# Fitting a nanobody to an FeS cluster biogenesis protein

An exposed strand beside a helix poses a double chemical problem: a binder must cover nonpolar side chains while satisfying the backbone groups and charges around them. This site on the FeS cluster biogenesis domain-containing protein from Bacteroidales bacterium presented that mixture to a nanobody. All structures and binding outcomes here were predicted, with no affinity measurements behind them.

Target sequence: MENHSTKTGGFRVSDQAAEKFKEIIDSMEERPAGVRIYNASGCCGASVQMELAEGLRPGEMEVDVEGVPFFVASDFLPELSPVTIDFTDGGFRLLGFHKSEGCCGGH

Starting nanobody: QVQLVESGGGLVQAGGSLRLSCAVSGRTDEVKGFGWFRQAPGKEREFVATIPWASTYKLYADSVKGRFTISRDTAKNMVFLQMNSLKIEDTALYYCAVAEKPDIFRLNMPEGYDYWGQGTQVTVSS

Predicted structure:
């Protein structure tokens, strides 16, 4: 646990998003360790994805944000510094990230 | 490969109910998430409901929340959509979809799903 209560790991998670992450984690019969955020190779190159994580992988850091454990590759974590993860309109939103959007799935 | 077959569609009066079924076969051990989408004439395919993991977590489109219930029978590889209090605007071709590895960012998006059925028509009349 960090000595600081509200900011760890550089990126932020809104109250609404934190509540939804906890709801998802608590719904699982085999409780995951947290949420992995990663940069995935897609049809457009890099894209941000999130999955439930069973634990830390080599090259990752564990960061606790708003009571939610996140796992992020050490070399990717700085790119999330300006990011806020929000939950609105029935979906998660990644605010403040400006790369590789709109190519796959164009929605 | 995974195959999906929807059934249970039909003609129903407004206020009525229907239960859609989706039978999932093939390499089902690799499938994690199940969802329902629909497409009305002249509109894009839209999200209805999903169970993205083997869990109690369910996500619904705002337009159907409180009226529709998604459920699954893991032992039989079946997914269901109970539709109550049907409205004329619920008229659409309803698709079952599955995801091998749900992406939390795309639970309510067609792009988050890997395999699709051919759809079953639901028509709601006045």
């Amino acid at each position: 646990m960090e000595n600081h209560s509200t900011k760890t790991g550089g990126f932020r998670v809104s109250d609404q998003a934190a509540e939804k992450f906890k709801e998802i984690i608590d719904s699982m019969e085999e409780r995951p360790a947290g949420v992995r955020i990663y940069n995935a190779s897609g049809c457009c190159g890099a894209s941000v994805q999130m999955e439930l994580a069973e634990g830390l992988r080599p090259g990752e850091m564990e960061v606790d944000v708003e009571g939610v454990p996140f796992f992020v590759a050490s070399d990717f974590l700085p790119e999330l510094s300006p990011v806020t993860i929000d939950f609105t309109d029935g979906g998660f939103r990644l605010l403040g990230f400006h790369k590789s959007e709109g190519c796959c799935g164009g929605h | 490969q995974v195959q999906l077959v929807e059934s249970g569609g039909g003609l129903v009066q407004a206020g009525g109910s229907l239960r859609l079924s989706c039978a999932v076969s093939g390499r089902t051990d690799e499938v994690k998430g199940f969802g329902w989408f629909r497409q009305a004439p002249g509109k894009e395919r839209e999200f209805v409901a999903t169970i993205p993991w083997a869990s109690t977590y369910k996500l619904y489109a705002d337009s159907v929340k409180g009226r529709f219930t998604i459920s699954r029978d893991t032992a039989k590889n079946m997914v269901f959509l109970q539709m109550n209090s049907l409205k004329i605007e619920d008229t659409a071709l309803y698709y079952c979809a599955v995801a091998e590895k749900p992406d939390i960012f795309r639970l309510n998006m067609p792009e988050g799903y890997d395999y699709w059925g051919q759809g079953t028509q639901v028509t709601v009349s006045s």

Numbering runs sequentially along each chain, without an antibody scheme. Initially, the binder's CDR2 loop lay against the target helix bearing E23, I24 and S27, while CDR3 met the target strands around M50 and F92. Each design was made from, and compared with, the current lead, beginning with the starting nanobody.

## 1. F105Y+N108L

Binder F105 rested on target V48, Q49, M50, F92, R93 and L94, while binder N108 grazed target D89, G90 and G91. The calculation strongly disfavored the pair. No reliable pose emerged, leaving unclear whether the added hydroxyl, the lost amide or both were responsible.

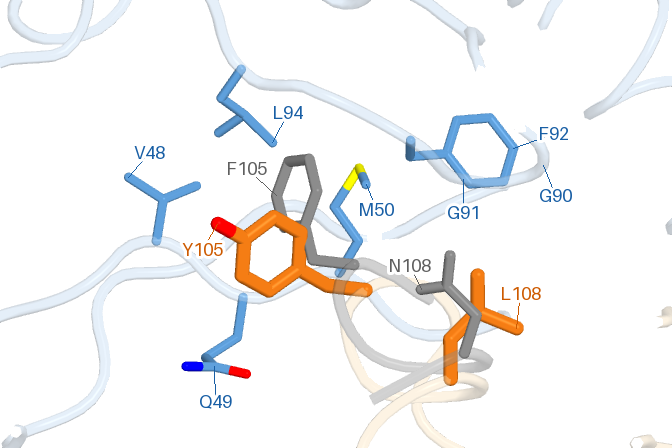
F105Y+N108L, with old side chains gray, new ones orange and target residues, including M50, G90 and F92, blue. The close-ups each come from a single predicted structure, whose polar contacts are dashed; some don't hold up in repeat predictions, and the text doesn't count them.

## 2. D103V+R106Y

Binder D103 lay against target Q49 and hydrogen-bonded to the M50 backbone, and binder R106 brushed target V48 and Q49. These mutations were predicted to weaken binding. The binder could not be placed with confidence. Valine cannot make aspartate's side-chain hydrogen bond, a plausible cost, although replacing arginine may also have mattered.

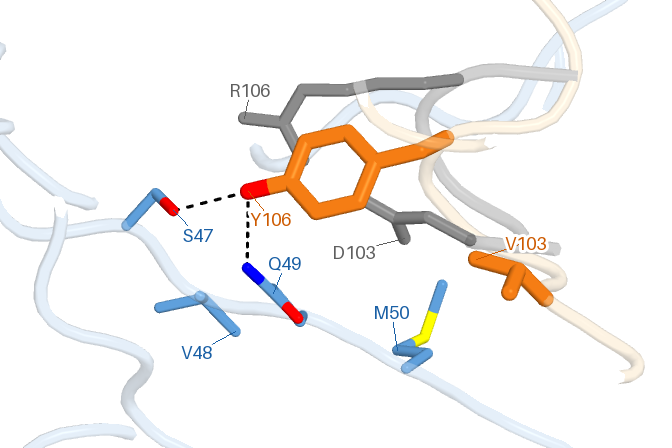
D103V+R106Y beside target S47, V48, Q49 and M50.

## 3. S55G+Y57N

In CDR2, S55 hydrogen-bonded to target S27 and contacted M28, while binder Y57 covered target E23 and I24. This design ranked lower than the current lead.

G55 made no consistent contact, and N57 only skimmed target E23 and S27. The binder shifted, gaining hydrogen bonds to target D89 and G90 but losing the one from its D103 to target M50. Removing the ring may have loosened its hold on the helix.

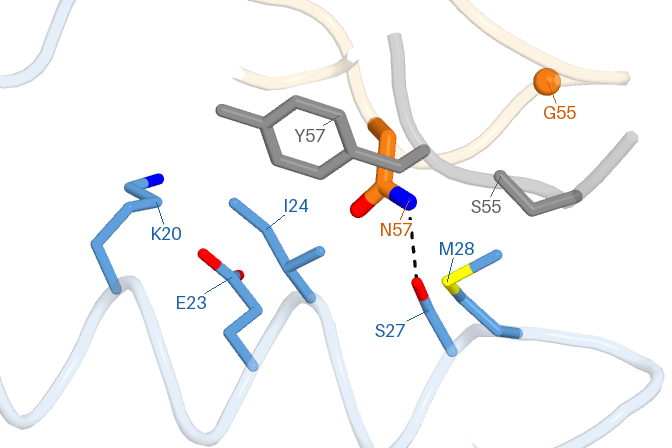
S55G+Y57N near target E23, I24, S27 and M28.

## 4. I104V+N108S

Binder I104 shared a backbone hydrogen bond with target M50 and nestled against M50, E51 and F92. Binder N108 lightly touched target D89 through G91. Shortening both side chains was predicted to diminish binding. With no dependable pose, reduced nonpolar packing by valine remained only a possible explanation.

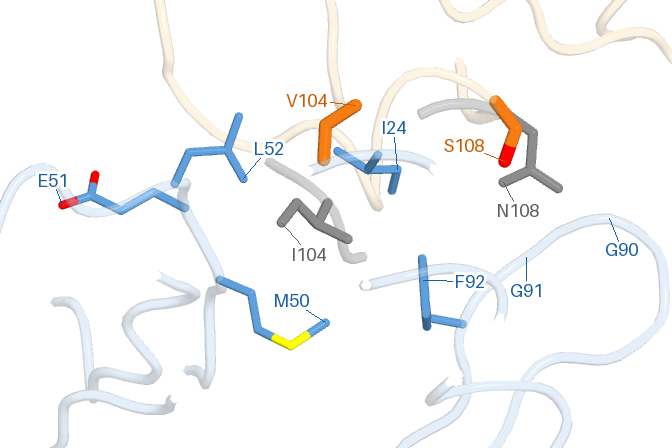
I104V+N108S laid onto the earlier design's pose, near target M50, G90 and F92.

## 5. S55G+D103N

Both original side chains made hydrogen bonds, binder S55 to target S27 and binder D103 to the backbone of target M50. The combination was disfavored by the calculation.

G55 kept only glancing contacts, and N103 bonded to target Q49 instead. Binder I104 also lost its backbone bond to target M50, suggesting that CDR3 sat less well along the strand, though neither mutation was tested alone.

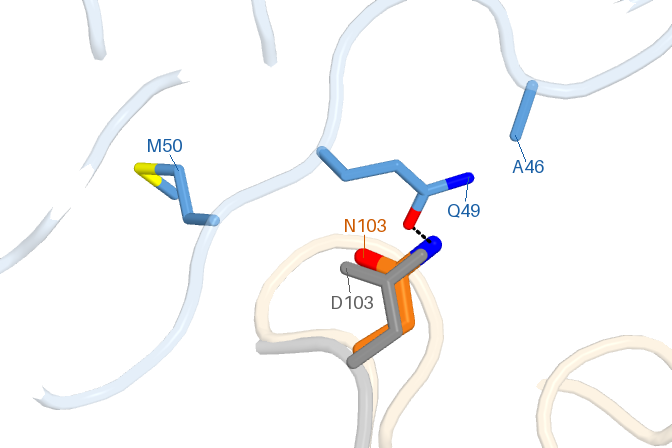
D103N with target A46, Q49 and M50.

## 6. L59V+F105P

Binder L59 just reached target F87 and G90, whereas binder F105 spanned target V48 to M50 and F92 to L94. Predicted binding was essentially unchanged, and the current lead stayed.

V59 grazed target G90, and P105 retained packing against target M50 and L94. The aromatic ring therefore seemed dispensable, at least in this pairing. Proline's rigidity may have offset its smaller footprint.

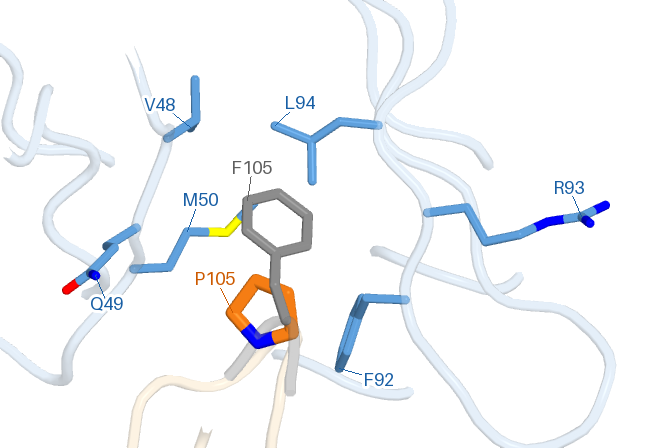
F105P among target V48, M50, F92 and L94.

## 7. I104L

Binder I104 sat against target M50, E51 and F92, and this mutation moved its branch point outward. The design ranked about level with the current lead and was not carried forward. L104 kept the backbone bond to target M50 and also reached F21 and L52. The added contacts brought no evident gain, suggesting that either isomer filled the space adequately.

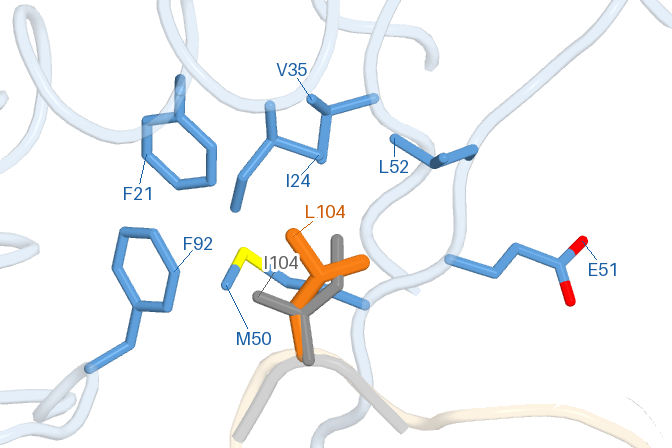
I104L among target F21, M50, E51, L52 and F92.

## 8. A54T+I104V

Binder A54 made marginal contact with target M28, and binder I104 leaned on target M50, E51 and F92. The pair was predicted to weaken binding greatly. No trustworthy pose was obtained. Valine at 104 had again appeared in a disfavored design, but its effect could not be separated from that of the bulkier threonine.

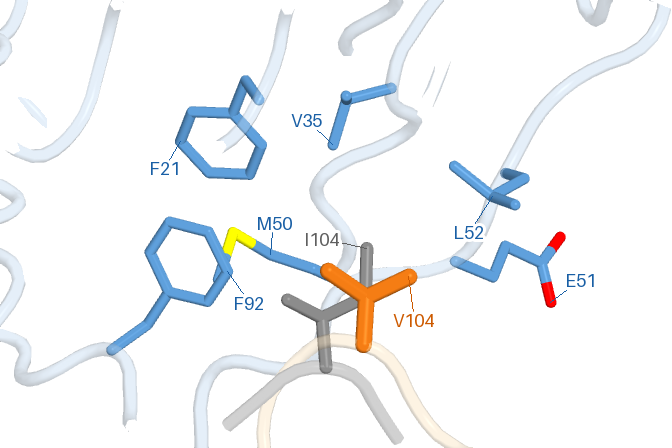
I104V near target F21, V35, M50 and F92.

## 9. Y57H

The ring of binder Y57 lay across target E23 and I24. Histidine in its place ranked lower. H57 settled on target S27, and the binder shifted, gaining a backbone bond to target G90 while its D103 lost hold of target Q49 and M50. A smaller, more polar ring probably suited the nonpolar surface of target I24 less well.

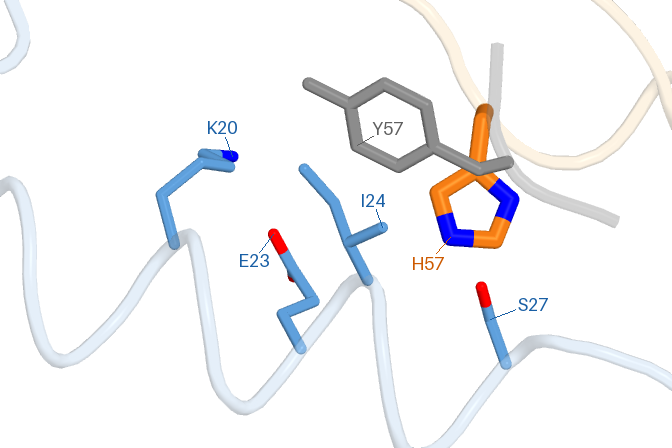
Y57H beside target K20, E23, I24 and S27.

## 10. Y57K

Lysine next replaced binder Y57, which contacted target E23 and I24. Predicted binding diminished sharply, and the pose was uncertain. Although lysine might have paired with target E23, target K20 was also nearby, and a flexible charged chain was probably a poor substitute for a broad ring.

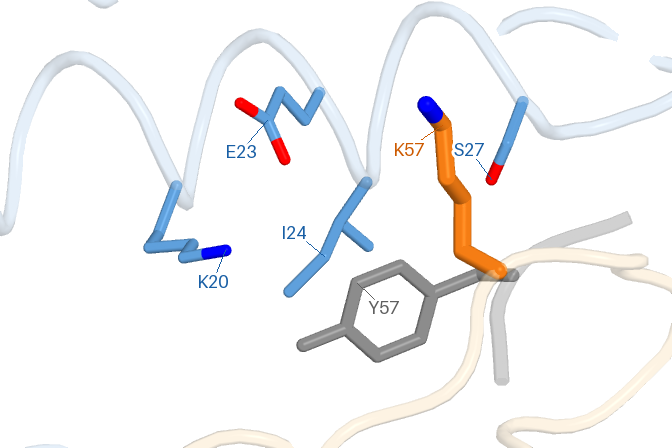
Y57K beside target K20, E23, I24 and S27.

## 11. N108I

Binder N108 only brushed target D89, G90 and G91. Isoleucine there was heavily disfavored by the calculation. No reliable pose resulted, and the faint original contacts did not explain so large an effect. Asparagine may have supported the shape of CDR3 or suited the exposed backbone of the target's glycines.

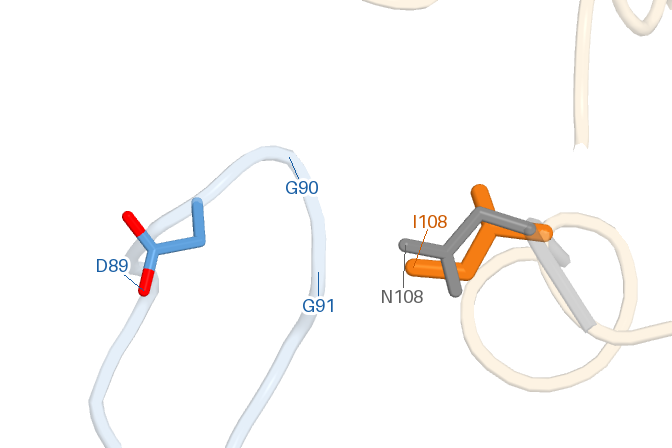
N108I laid onto the earlier design's pose, beside target D89, G90 and G91.

## 12. S55G+F105L

Binder S55 hydrogen-bonded to target S27, and binder F105 covered the patch around target M50 and F92. Together the mutations were predicted to boost binding greatly, and this design became the current lead.

G55 scarcely touched target S27, while L105 kept the ring's partners except target R93. Leucine may have fitted the strands more comfortably, and glycine may have relaxed CDR2. Neither could take sole credit.

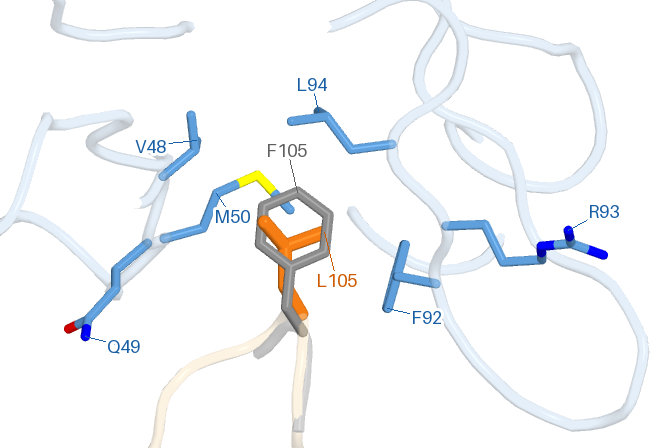
F105L among target V48, Q49, M50, F92, R93 and L94.

## 13. K101H+I104D

Binder K101 formed a salt bridge with target E51. In the current lead, I104 was surrounded by target F21, V35, M50, E51, L52 and F92. This design ranked far lower and gave no dependable pose. Burying a carboxylate in a largely nonpolar pocket beside a glutamate was probably costly, and mostly neutral histidine would struggle to preserve the salt bridge.

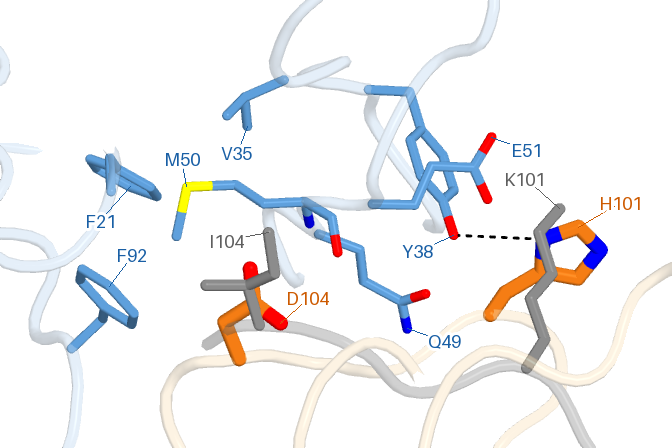
K101H+I104D near target F21, V35, M50, E51 and F92.

## 14. R106S

Binder R106 now donated a hydrogen bond to the backbone of target V48. Serine was predicted to weaken binding. S106 had no lasting target contact, probably because it was too short to reach. Elsewhere, binder I104 lost contact with target V35, and binder D62 approached the similarly charged target D89.

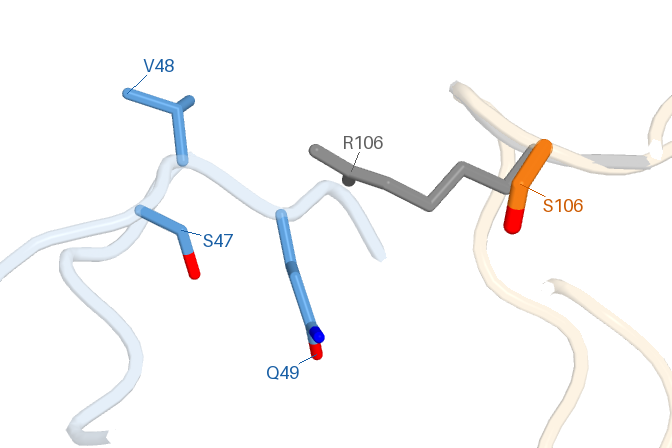
R106S beside target S47, V48 and Q49.

## 15. Y57F

This mutation removed the hydroxyl from binder Y57, which rested on target E23 and I24. The calculation favored it, and it joined S55G+F105L in the current lead. F57 kept those contacts and added target K20. Read alongside asparagine, histidine and lysine, the result suggested that this helix face preferred a nonpolar ring and had little use for the hydroxyl.

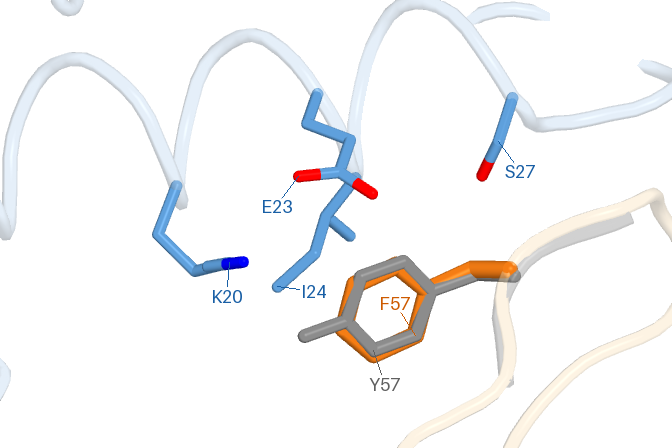
Y57F beside target K20, E23, I24 and S27.

## 16. I104H

Binder I104 occupied the pocket that included target F21, V35, M50, L52 and F92. With histidine there, the design ranked far below the current lead. Its pose was unresolved, but a flat, polar ring likely fitted poorly and lacked hydrogen-bond partners among these side chains.

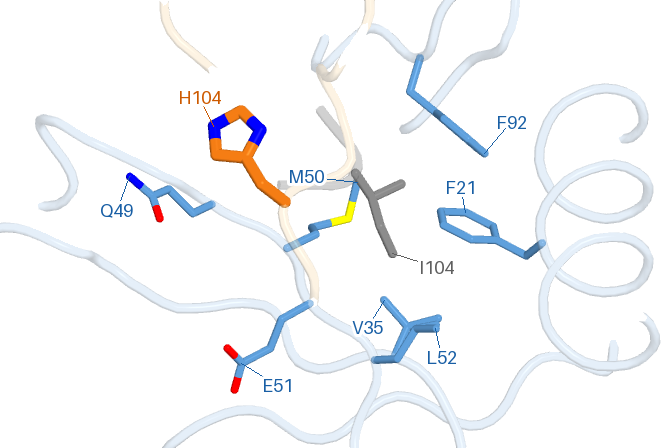
I104H laid onto the earlier design's pose, among target F21, V35, M50 and F92.

## 17. I104L+L105G

Binder I104 filled that same pocket, while its neighbor L105 covered target V48, Q49, M50, F92 and L94. The pair was predicted to diminish binding.

L104 kept the pocket and its backbone bond, but G105 merely grazed target M50 and F92. Since I104L alone had been neutral in the starting nanobody, losing the side chain at 105 was the likelier cause. Unlike proline, glycine offered neither packing nor rigidity.

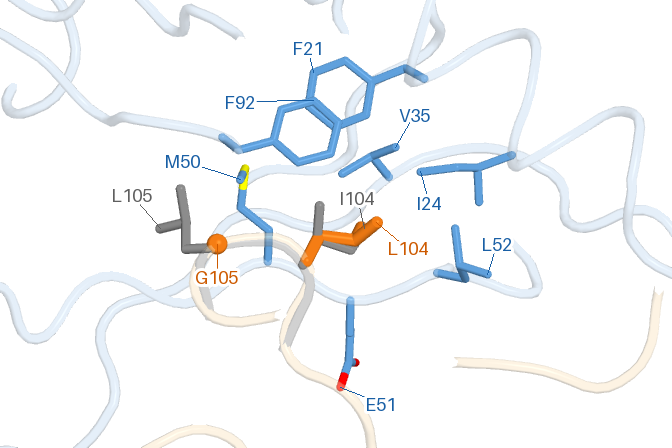
I104L+L105G near target I24, V35, M50, L52 and F92.

## 18. P102L+I104L

Binder P102 lightly touched target M50 and E51, beside the pocket holding binder I104. These mutations were predicted to strengthen binding, and both were kept.

L102 only skimmed target M28, M50 and E51, while L104 retained the backbone bond and most pocket contacts. In CDR2, W53 lost its packing, but A54 gained a backbone hydrogen bond with target E29, and binder T56 and F57 bonded to target S27. Removing proline may have allowed the loops to resettle, although P102L was never tested alone.

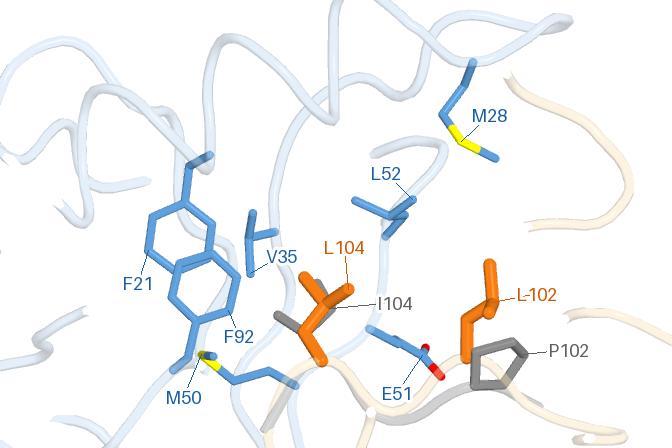
P102L+I104L near target F21, M28, M50, E51 and F92.

## What the predictions favored

Design 18 was the best overall. It carried S55G+Y57F+P102L+I104L+F105L, ranked far higher than the starting nanobody and had a confidently predicted interface.

Final sequence: QVQLVESGGGLVQAGGSLRLSCAVSGRTDEVKGFGWFRQAPGKEREFVATIPWAGTFKLYADSVKGRFTISRDTAKNMVFLQMNSLKIEDTALYYCAVAEKLDLLRLNMPEGYDYWGQGTQVTVSS

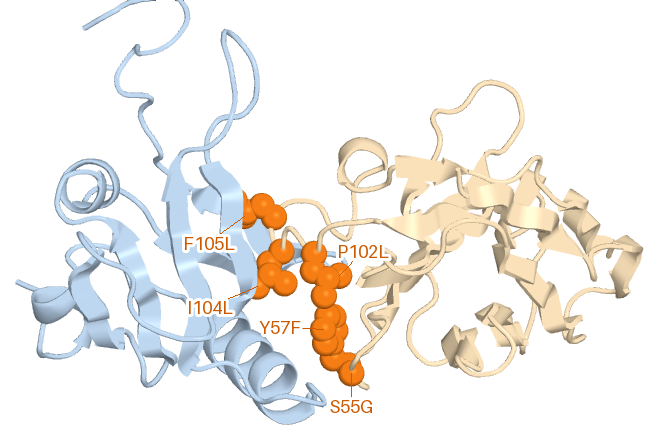
The final complex, with the target pale blue, the binder pale orange and side chains that differ from the start as orange spheres.

The predictions favored a nonpolar core bordered by hydrogen bonds to the target's backbone. Binder position 104 suited leucine or isoleucine, packed among target F21, V35, L52 and F92 and backbone-bonded to M50. Leucine at binder 105 covered the adjoining strand surface, and phenylalanine at binder 57 suited the helix around target I24.

Around that core, the calculation favored keeping binder D103 and R106, which bonded to the backbones of target M50 and V48, and binder N108 beside target G90 and G91. Binder G55 and L102 were supported only in combinations. The changes to avoid, by these predictions, were polar or charged side chains at 104, asparagine, histidine or lysine at 57, serine at 106 and branched nonpolar residues at 108. Valine at 104 and glycine at 105 also looked unfavorable, though each was tried only alongside another mutation.